# Editing a minibinder against a cyanobacterial MerR family regulator

The target is a MerR family transcriptional regulator from Cyanophyceae, possibly a single domain of it.

Target sequence: MISNLSLSSVVWSEAGDRLYSFEQVAYLTQTSVLLLERFARLGLIEPVGIMLRRQDMFRVVQIQRLHRDLNLNWVGAAMVLDMVTEIDQLKAQLRAYRAELQIRN

Starting minibinder: SRADRQLARFRLLAEGVDPKRVDAIARAYEEIERELESPDPEKRESAKERKIAVLAFFLAIILEKDGPPEIAESVARSIFEPLGGFDRFLRFFS

In silico complex, binder last:
């Protein structure tokens, strides 16, 4: 829910993604525009023009949690996030494959 | 690519690690990425298992260098236990 933000400030990309300004994301994630700009420069989020996607907002929150909880710098936190996410995806794919083989056996 | 970016960041964080081991892991990572696109489903699934091991190794290095020791130890156990322990992990680089 973004009831604290004007709905007129919500924009949609050509791909149908909901877009947020840096100011909106900073408010919702309890960060600052300067920090979000640094995240963009470091390649930790990928702006769409001067806007951010909803997935970037969730990514900012997750990076902040890892930074706080594991005492990692921003790049390290993003790396951990990406690696844990991919490990979980690969495990799910392996479980599905192994289950399919057991059905055939 | 995402894979290229992960490997580049790993090389930066692996400063101080034996260069021959870093190079061996990098070659394994690149081969894994190629095999993930194999038409043979057994090779694709084997590559996924090996990628989990390589990503777990990257995590262990990152957490050992920068994370609290007690959290790094707990995370390492959680990662390596399902993979059959650290010794099985090392066989991927033999």
């Amino acid at each position: 829910m973004i009831s604290n933000l004007s709905l007129s400030s919500v924009v949609w990309s050509e791909a149908g993604d909901r877009l947020y300004s840096f100011e909106q994301v900073a408010y919702l994630t309890q960060t600052s525009v300067l920090l979000l700009e640094r995240f963009a420069r470091l390649g930790l989020i990928e702006p769409v023009g001067i806007m951010l996607r909803r997935q970037d907002m969730f990514r900012v929150v997750q990076i902040q949690r890892l930074h706080r909880d594991l005492n990692l710098n921003w790049v390290g936190a993003a790396m951990v996030l990406d690696m844990v996410t991919e490990i979980d995806q690969l495990k799910a794919q392996l479980r599905a494959y192994r289950a399919e083989l057991q059905i055939r056996n | 690519s995402r894979a290229d970016r992960q490997l580049a960041r790993f090389r930066l964080l692996a400063e101080g690690v034996d260069p021959k081991r870093v190079d061996a892991i990098a070659r394994a990572y690149e081969e894994i990425e190629r095999e993930l696109e194999s038409p043979d489903p057994e090779k694709r699934e084997s590559a996924k298992e090996r990628k989990i091991a390589v990503l777990a190794f990257f995590l262990a290095i990152i957490l050992e260098k920068d994370g609290p020791p007690e959290i790094a130890e707990s995370v390492a156990r959680s990662i390596f236990e399902p993979l059959g322990g650290f010794d099985r992990f090392l066989r991927f680089f033999s």

All structures here were modelled, and every effect on binding was predicted from those models rather than measured.

## The binder's third helix and its neighbors

The first mutant was E42T+P82D. Binder Glu42 had hydrogen-bonded to target Tyr97, while binder Pro82 only grazed target Lys91. The mutant ranked level with the starting design and was not kept. Thr42 lost the hydrogen bond and Asp82 formed a salt bridge with Lys91, so the changes may have offset each other.

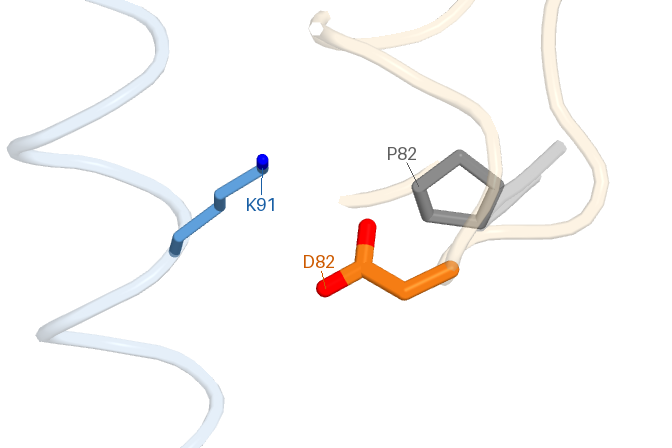
P82D beside target Lys91, with the old side chain gray, the new one orange and target residues blue. Here and below, any dashes link polar atoms that lie close in one sampled model; the text goes by what most predictions agree on, which may be fewer bonds.

In I52D+L59I+D66S, the binder gave up Ile52, which lay against target Leu90 and Lys91, Leu59, which covered target Val80, Met83 and Val84, and Asp66, which skimmed the target's loop around Asn71. It ranked far worse, and no reliable complex emerged. Placing a charge against Leu90 was a plausible cause, since burying a carboxylate strips away its water.

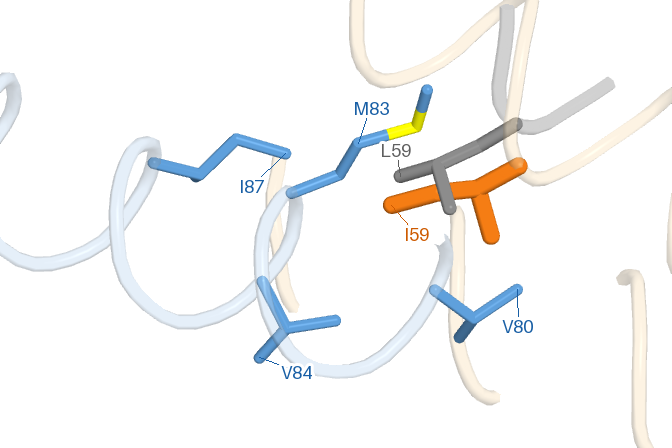
L59I with target Val80, Met83, Val84 and Ile87.

L55F+P68Q replaced binder Leu55, which sat on target Met83, Glu86 and Ile87, and Pro68, a loop residue resting on target Leu70. The pair was computed to be favorable and became the best design so far. Both new residues kept the same partners. The broader phenylalanine ring may have filled its largely nonpolar site more fully, although neither edit was tested alone.

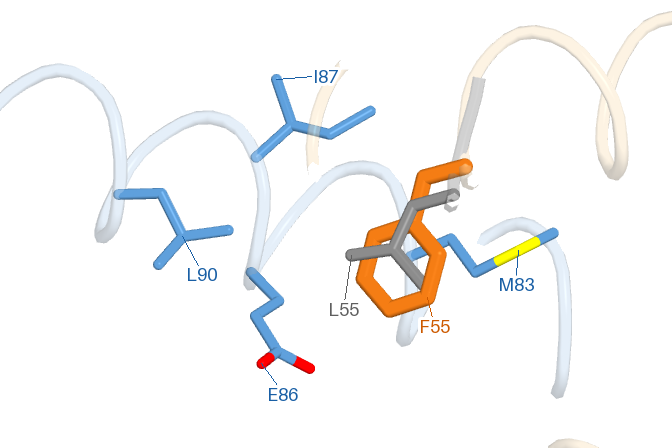
L55F with target Met83, Glu86, Ile87 and Leu90.

## Around the target's methionines

E42D+F58E+I62V altered binder Glu42, now only near target Tyr97, Phe58, which lay across target Met79 and Met83, and Ile62, also on Met79. The result was strongly unfavorable in the calculation, with no dependable binding mode. Methionines suit oily neighbors, so a charged Glu58 and a smaller Val62 probably served them poorly.

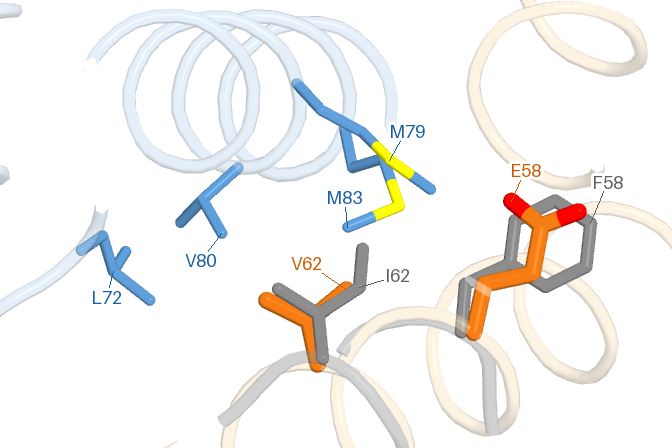
I62V and F58E with target Leu72, Met79, Val80 and Met83.

Next came E42Y+L59M+I79V, changing binder Glu42 near target Tyr97, Leu59 on target Val80, Met83 and Val84, and Ile79 on target Ile87. The ranking hardly moved, and the edits were set aside. Tyr42 and Val79 made only glancing contact, but Met59 kept leucine's partners, as might be expected of a flexible side chain of similar size.

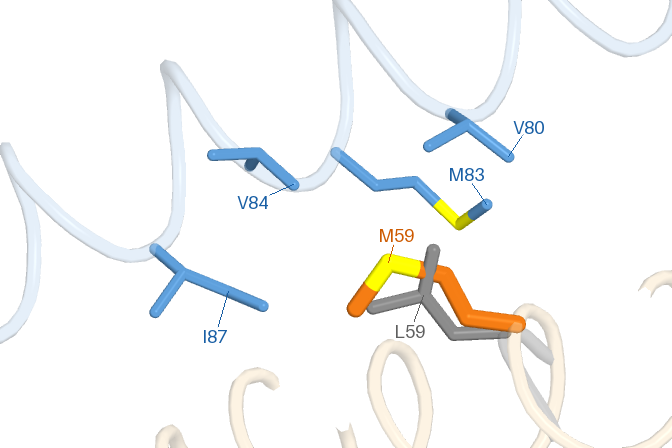
L59M with target Val80, Met83, Val84 and Ile87.

K48M+F55L removed binder Lys48, which ran along target Leu90 and Leu94 and hydrogen-bonded to Gln93, and Phe55, seated on target Met83, Glu86 and Ile87. It ranked far below the best design so far. Met48 lost Gln93, Leu55 lost Met83, and the binder shifted. Losing the polar tip, the ring or both could have unsettled it.

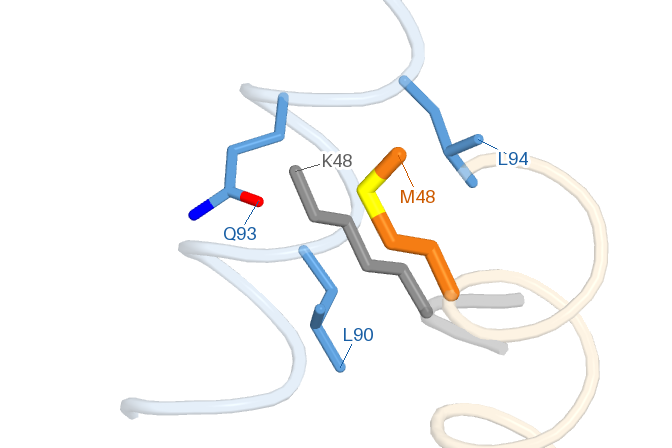
K48M with target Leu90, Gln93 and Leu94.

E49F+F58I+G67D involved binder Glu49, which touched target Leu94 and formed a salt bridge with Arg98, Phe58 on the two methionines, and Gly67 at the edge of the target's loop. This combination was computed to be unfavorable. Phe49 scarcely reached Leu94, Asp67 found no lasting partner, and Ile58 held Met83 but not Met79. Thinner nonpolar coverage was one likely cost.

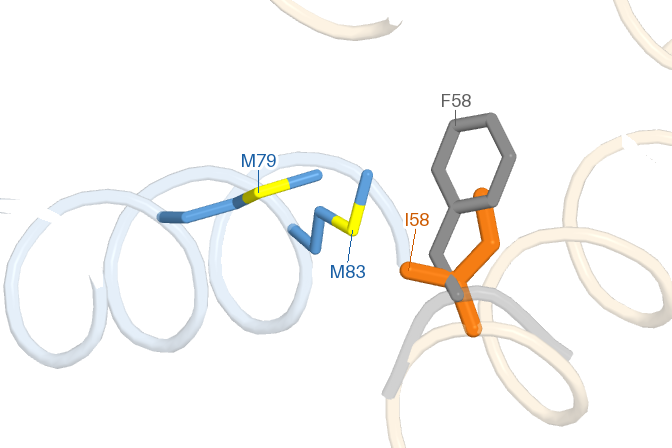
F58I with target Met79 and Met83.

With E49N+F55Y, the edits again fell on binder Glu49, paired with target Arg98, and Phe55, over target Met83, Glu86 and Ile87. The computed effect was neutral, so neither was carried forward. Asn49 lost the salt bridge, while Tyr55 preserved the ring's contacts and added a hydrogen bond to Glu86. The site appeared to have room for a hydroxyl.

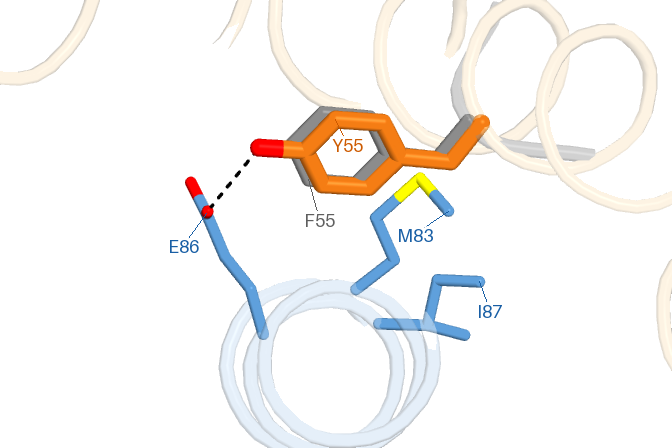
F55Y with target Met83, Glu86 and Ile87.

## The two ends of the interface

L13Q+P41R changed binder Leu13, on target Val75, Gly76 and Met79, and Pro41, which brushed target Tyr97. This mutant ranked about the same as the best design so far, which stayed in place. Gln13 traded some packing for a hydrogen bond to target Asn73. Arg41 lay on Tyr97 and paired with target Glu100, but repulsion from target Arg104 may have cancelled the benefit.

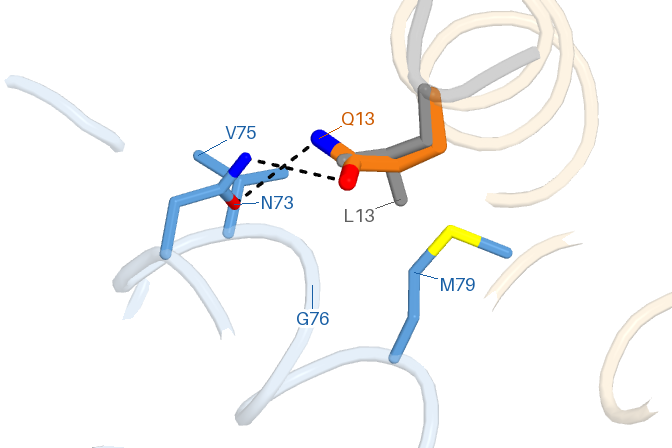
L13Q with target Asn73, Val75, Gly76 and Met79.

E45D+F58L shortened binder Glu45, which leaned on target Tyr97, and replaced Phe58 over target Met79 and Met83. The prediction was sharply unfavorable. Asp45 gained contact with target Leu94 and a salt bridge to Arg98, yet Leu58, like isoleucine before it, missed Met79. An exposed ion pair may have been poor compensation for the ring.

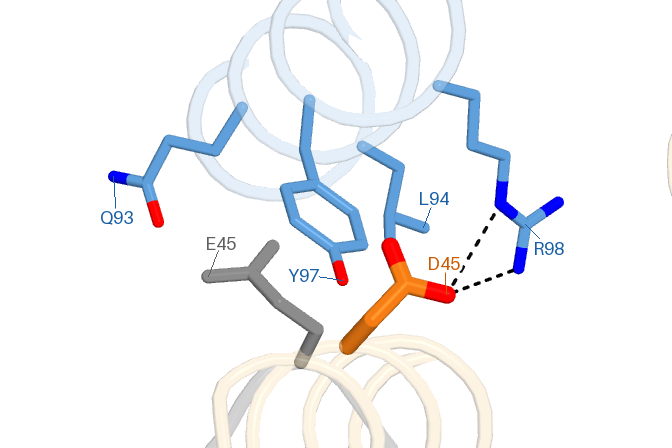
E45D with target Gln93, Leu94, Tyr97 and Arg98.

P41Y+L59Y put tyrosines in place of binder Pro41, at the fringe of target Tyr97, and Leu59, on target Val80, Met83 and Val84. It ranked much worse. Tyr41 met Tyr97 and hydrogen-bonded to target Glu100, but Tyr59 retained only Val80. A rigid ring with a polar tip probably fitted that oily patch badly.

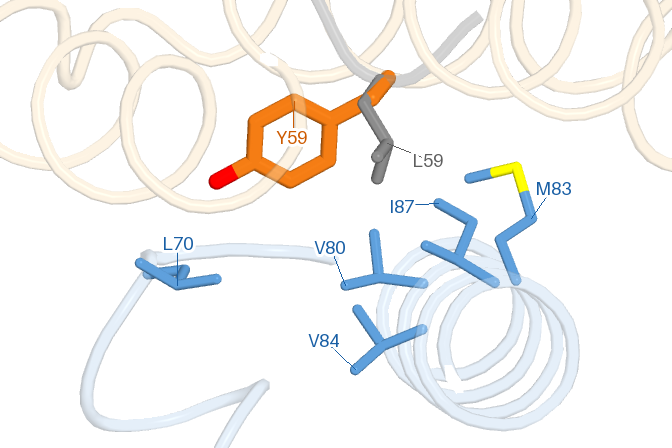
L59Y with target Leu70, Val80, Met83, Val84 and Ile87.

## Target Glu86 and the surrounding surface

K51I+L59M replaced binder Lys51, which formed a salt bridge with target Glu86 and lay on Leu90, along with Leu59 on the valine and methionine patch. The mutant ranked worse. Met59 again kept its contacts, whereas Ile51 touched only Leu90. Because methionine had been tolerated earlier, the missing salt bridge was the likelier explanation.

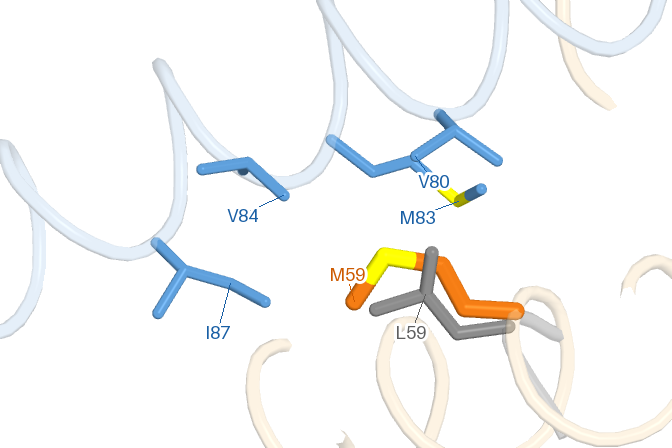
L59M with target Val80, Met83, Val84 and Ile87.

R9K+E45I+F58Y altered binder Arg9, which touched target Val75 and hydrogen-bonded to the Gly43 backbone, Glu45 on target Tyr97, and Phe58 on the methionines. These edits were computed to be highly unfavorable, and the placement of the binder became uncertain. Lysine's shorter reach or a buried hydroxyl at 58 might have contributed, but no contacts were available to decide.

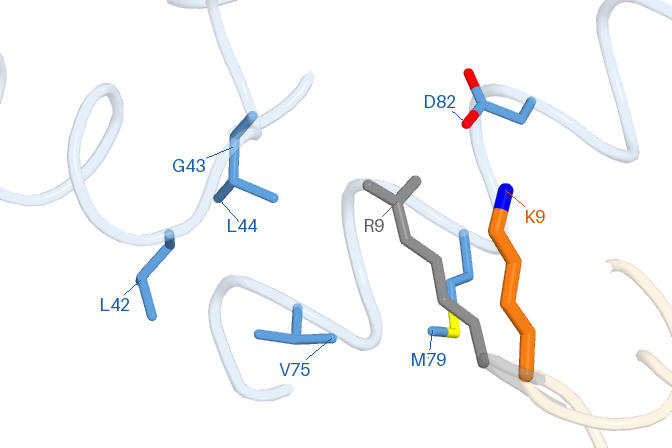
R9K with target Leu42, Gly43, Leu44, Val75, Met79 and Asp82.

In K51L+F55H+I71V, the outgoing binder residues were Lys51, paired with target Glu86, Phe55, on target Met83, Glu86 and Ile87, and Ile71, on target Leu70. The ranking fell steeply. Leu51 lost the salt bridge and Val71 had no stable contact. His55 kept the ring's partners and hydrogen-bonded to Glu86, though a smaller, more polar ring may have covered them less well.

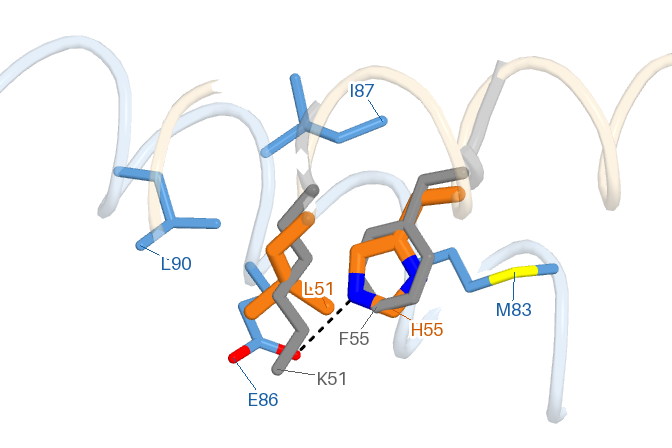
F55H and K51L with target Met83, Glu86, Ile87 and Leu90.

## Along the target's helices and connecting loop

L13V+I52T+L63Q changed binder Leu13 on target Val75, Gly76 and Met79, Ile52 on target Leu90 and Lys91, and Leu63 on target Leu70 and Leu72. It ranked far worse and gave no trustworthy docked structure. Making several hydrophobic contacts smaller or more polar at once probably removed too much packing.

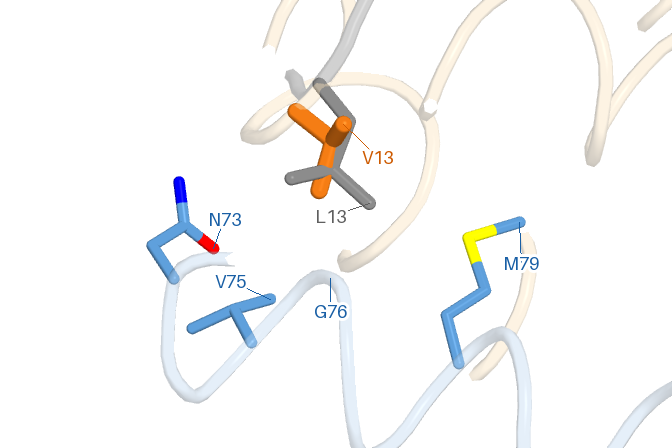
L13V with target Asn73, Val75, Gly76 and Met79.

I52L+F55I exchanged binder Ile52, against target Leu90 and Lys91, and Phe55, against target Met83, Glu86 and Ile87. The computed effect was very unfavorable. Both positions kept their partners and Leu52 also reached Ile87, but the binder moved and its Arg9 lost target Gly43 and Val75. Shape evidently mattered as well as hydrophobicity, since the earlier mutant that made 55 aliphatic had also shifted.

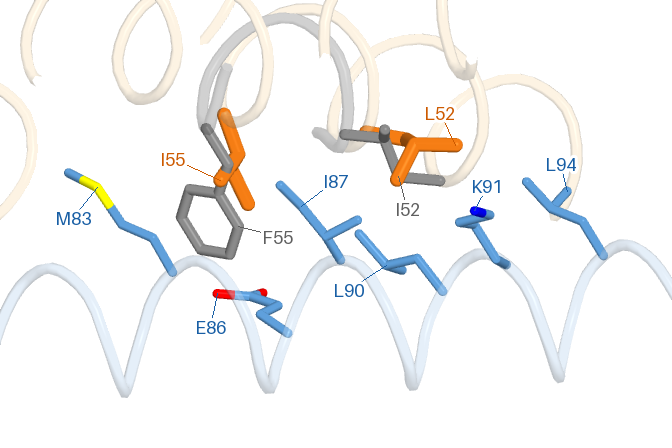
I52L and F55I with target Met83, Glu86, Ile87, Leu90, Lys91 and Leu94.

L13Q+E49R+D66A revisited binder Leu13 on target Val75, Gly76 and Met79, Glu49 on target Leu94 and Arg98, and Asp66 beside the target's loop. This mutant ranked better and became the best design so far. Gln13 hydrogen-bonded to target Asn73, the Ala66 backbone bonded to target Asn71, and binder Glu42 regained its bond to target Tyr97. Arg49 kept Leu94 without the salt bridge, and binder Phe58 slipped off Met79. The new hydrogen bonds may have helped, but L13Q had also appeared in a neutral mutant, and no edit could be credited alone.

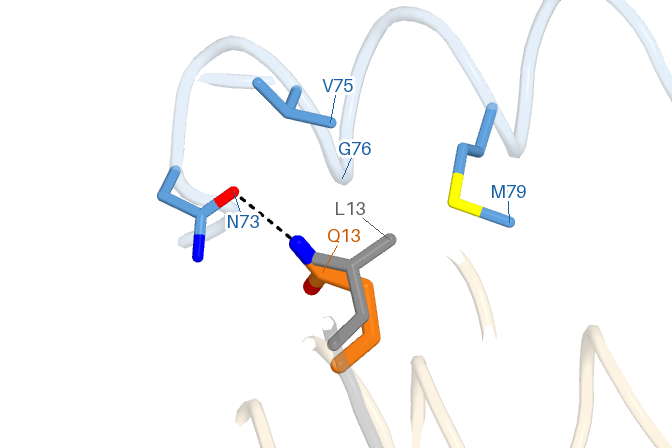
L13Q with target Asn73, Val75, Gly76 and Met79.

K48Q+I52V+L59F replaced binder Lys48 on target Leu90, Gln93 and Leu94, Ile52 on target Leu90 and Lys91, and Leu59 on target Val80, Met83 and Val84. It was computed to be unfavorable. Gln48 kept the hydrogen bond to Gln93 and Phe59 added target Ile87, but Val52 lost Lys91 and binder Glu42 left target Tyr97. A larger residue at 59 and a smaller one at 52 may have changed how the helix sat.

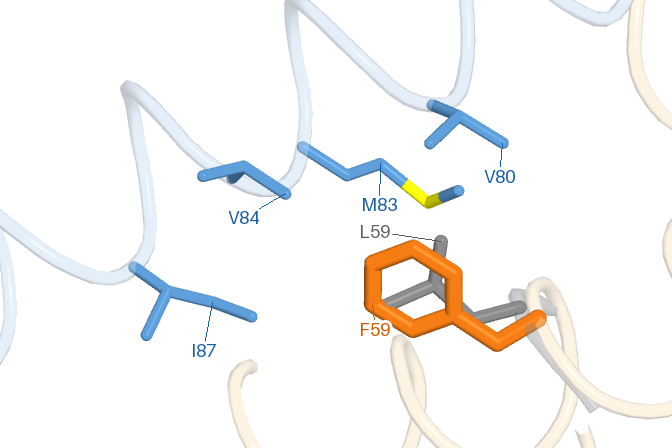
L59F with target Val80, Met83, Val84 and Ile87.

## The interface as a whole

The best design overall carried L55F+P68Q and L13Q+E49R+D66A. It ranked far better than the start, and its interface was predicted with confidence.

Final sequence: SRADRQLARFRLQAEGVDPKRVDAIARAYEEIERELESPDPEKRESAKRRKIAVFAFFLAIILEKAGQPEIAESVARSIFEPLGGFDRFLRFFS

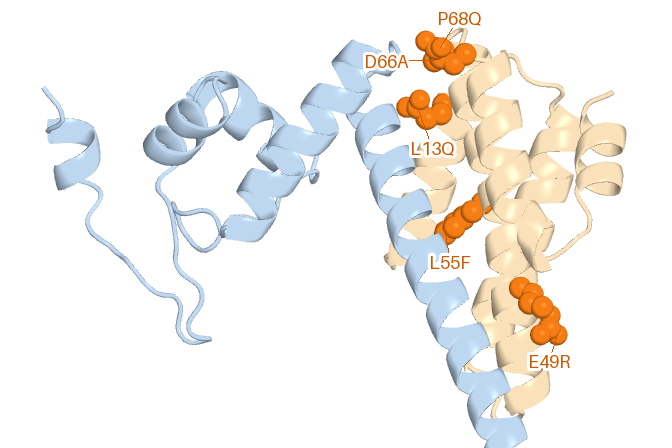
The final complex, with the target pale blue, the binder pale orange and side chains that differ from the start as orange spheres.

The predictions favor a binder helix with closely fitted nonpolar side chains along the target's stripe from Met79 to Leu94. Although edits were always tested in groups, the recurring preferences are isoleucine at 52 against target Leu90, phenylalanine or tyrosine at 55 over Met83 and Ile87, phenylalanine at 58 on Met83, and leucine or methionine at 59 on Val80, Met83 and Val84.

Beside this core, the models favor long side chains with polar tips: binder Lys51 for target Glu86, and binder Lys48 for target Gln93. At the edges, the best design makes hydrogen bonds from binder Gln13, Glu42 and the Ala66 backbone to target Asn73, Tyr97 and Asn71, respectively, and from binder Arg9 and Gln68 to the target's backbone. The salt bridge to target Arg98 appears dispensable.

The predictions argue against charges in the nonpolar core, aliphatic residues or histidine at 55, any tested replacement at 52 or 58, rings at 59, and purely hydrophobic residues at 51. Extra contacts at the rim did not rescue mutants that also disturbed the core.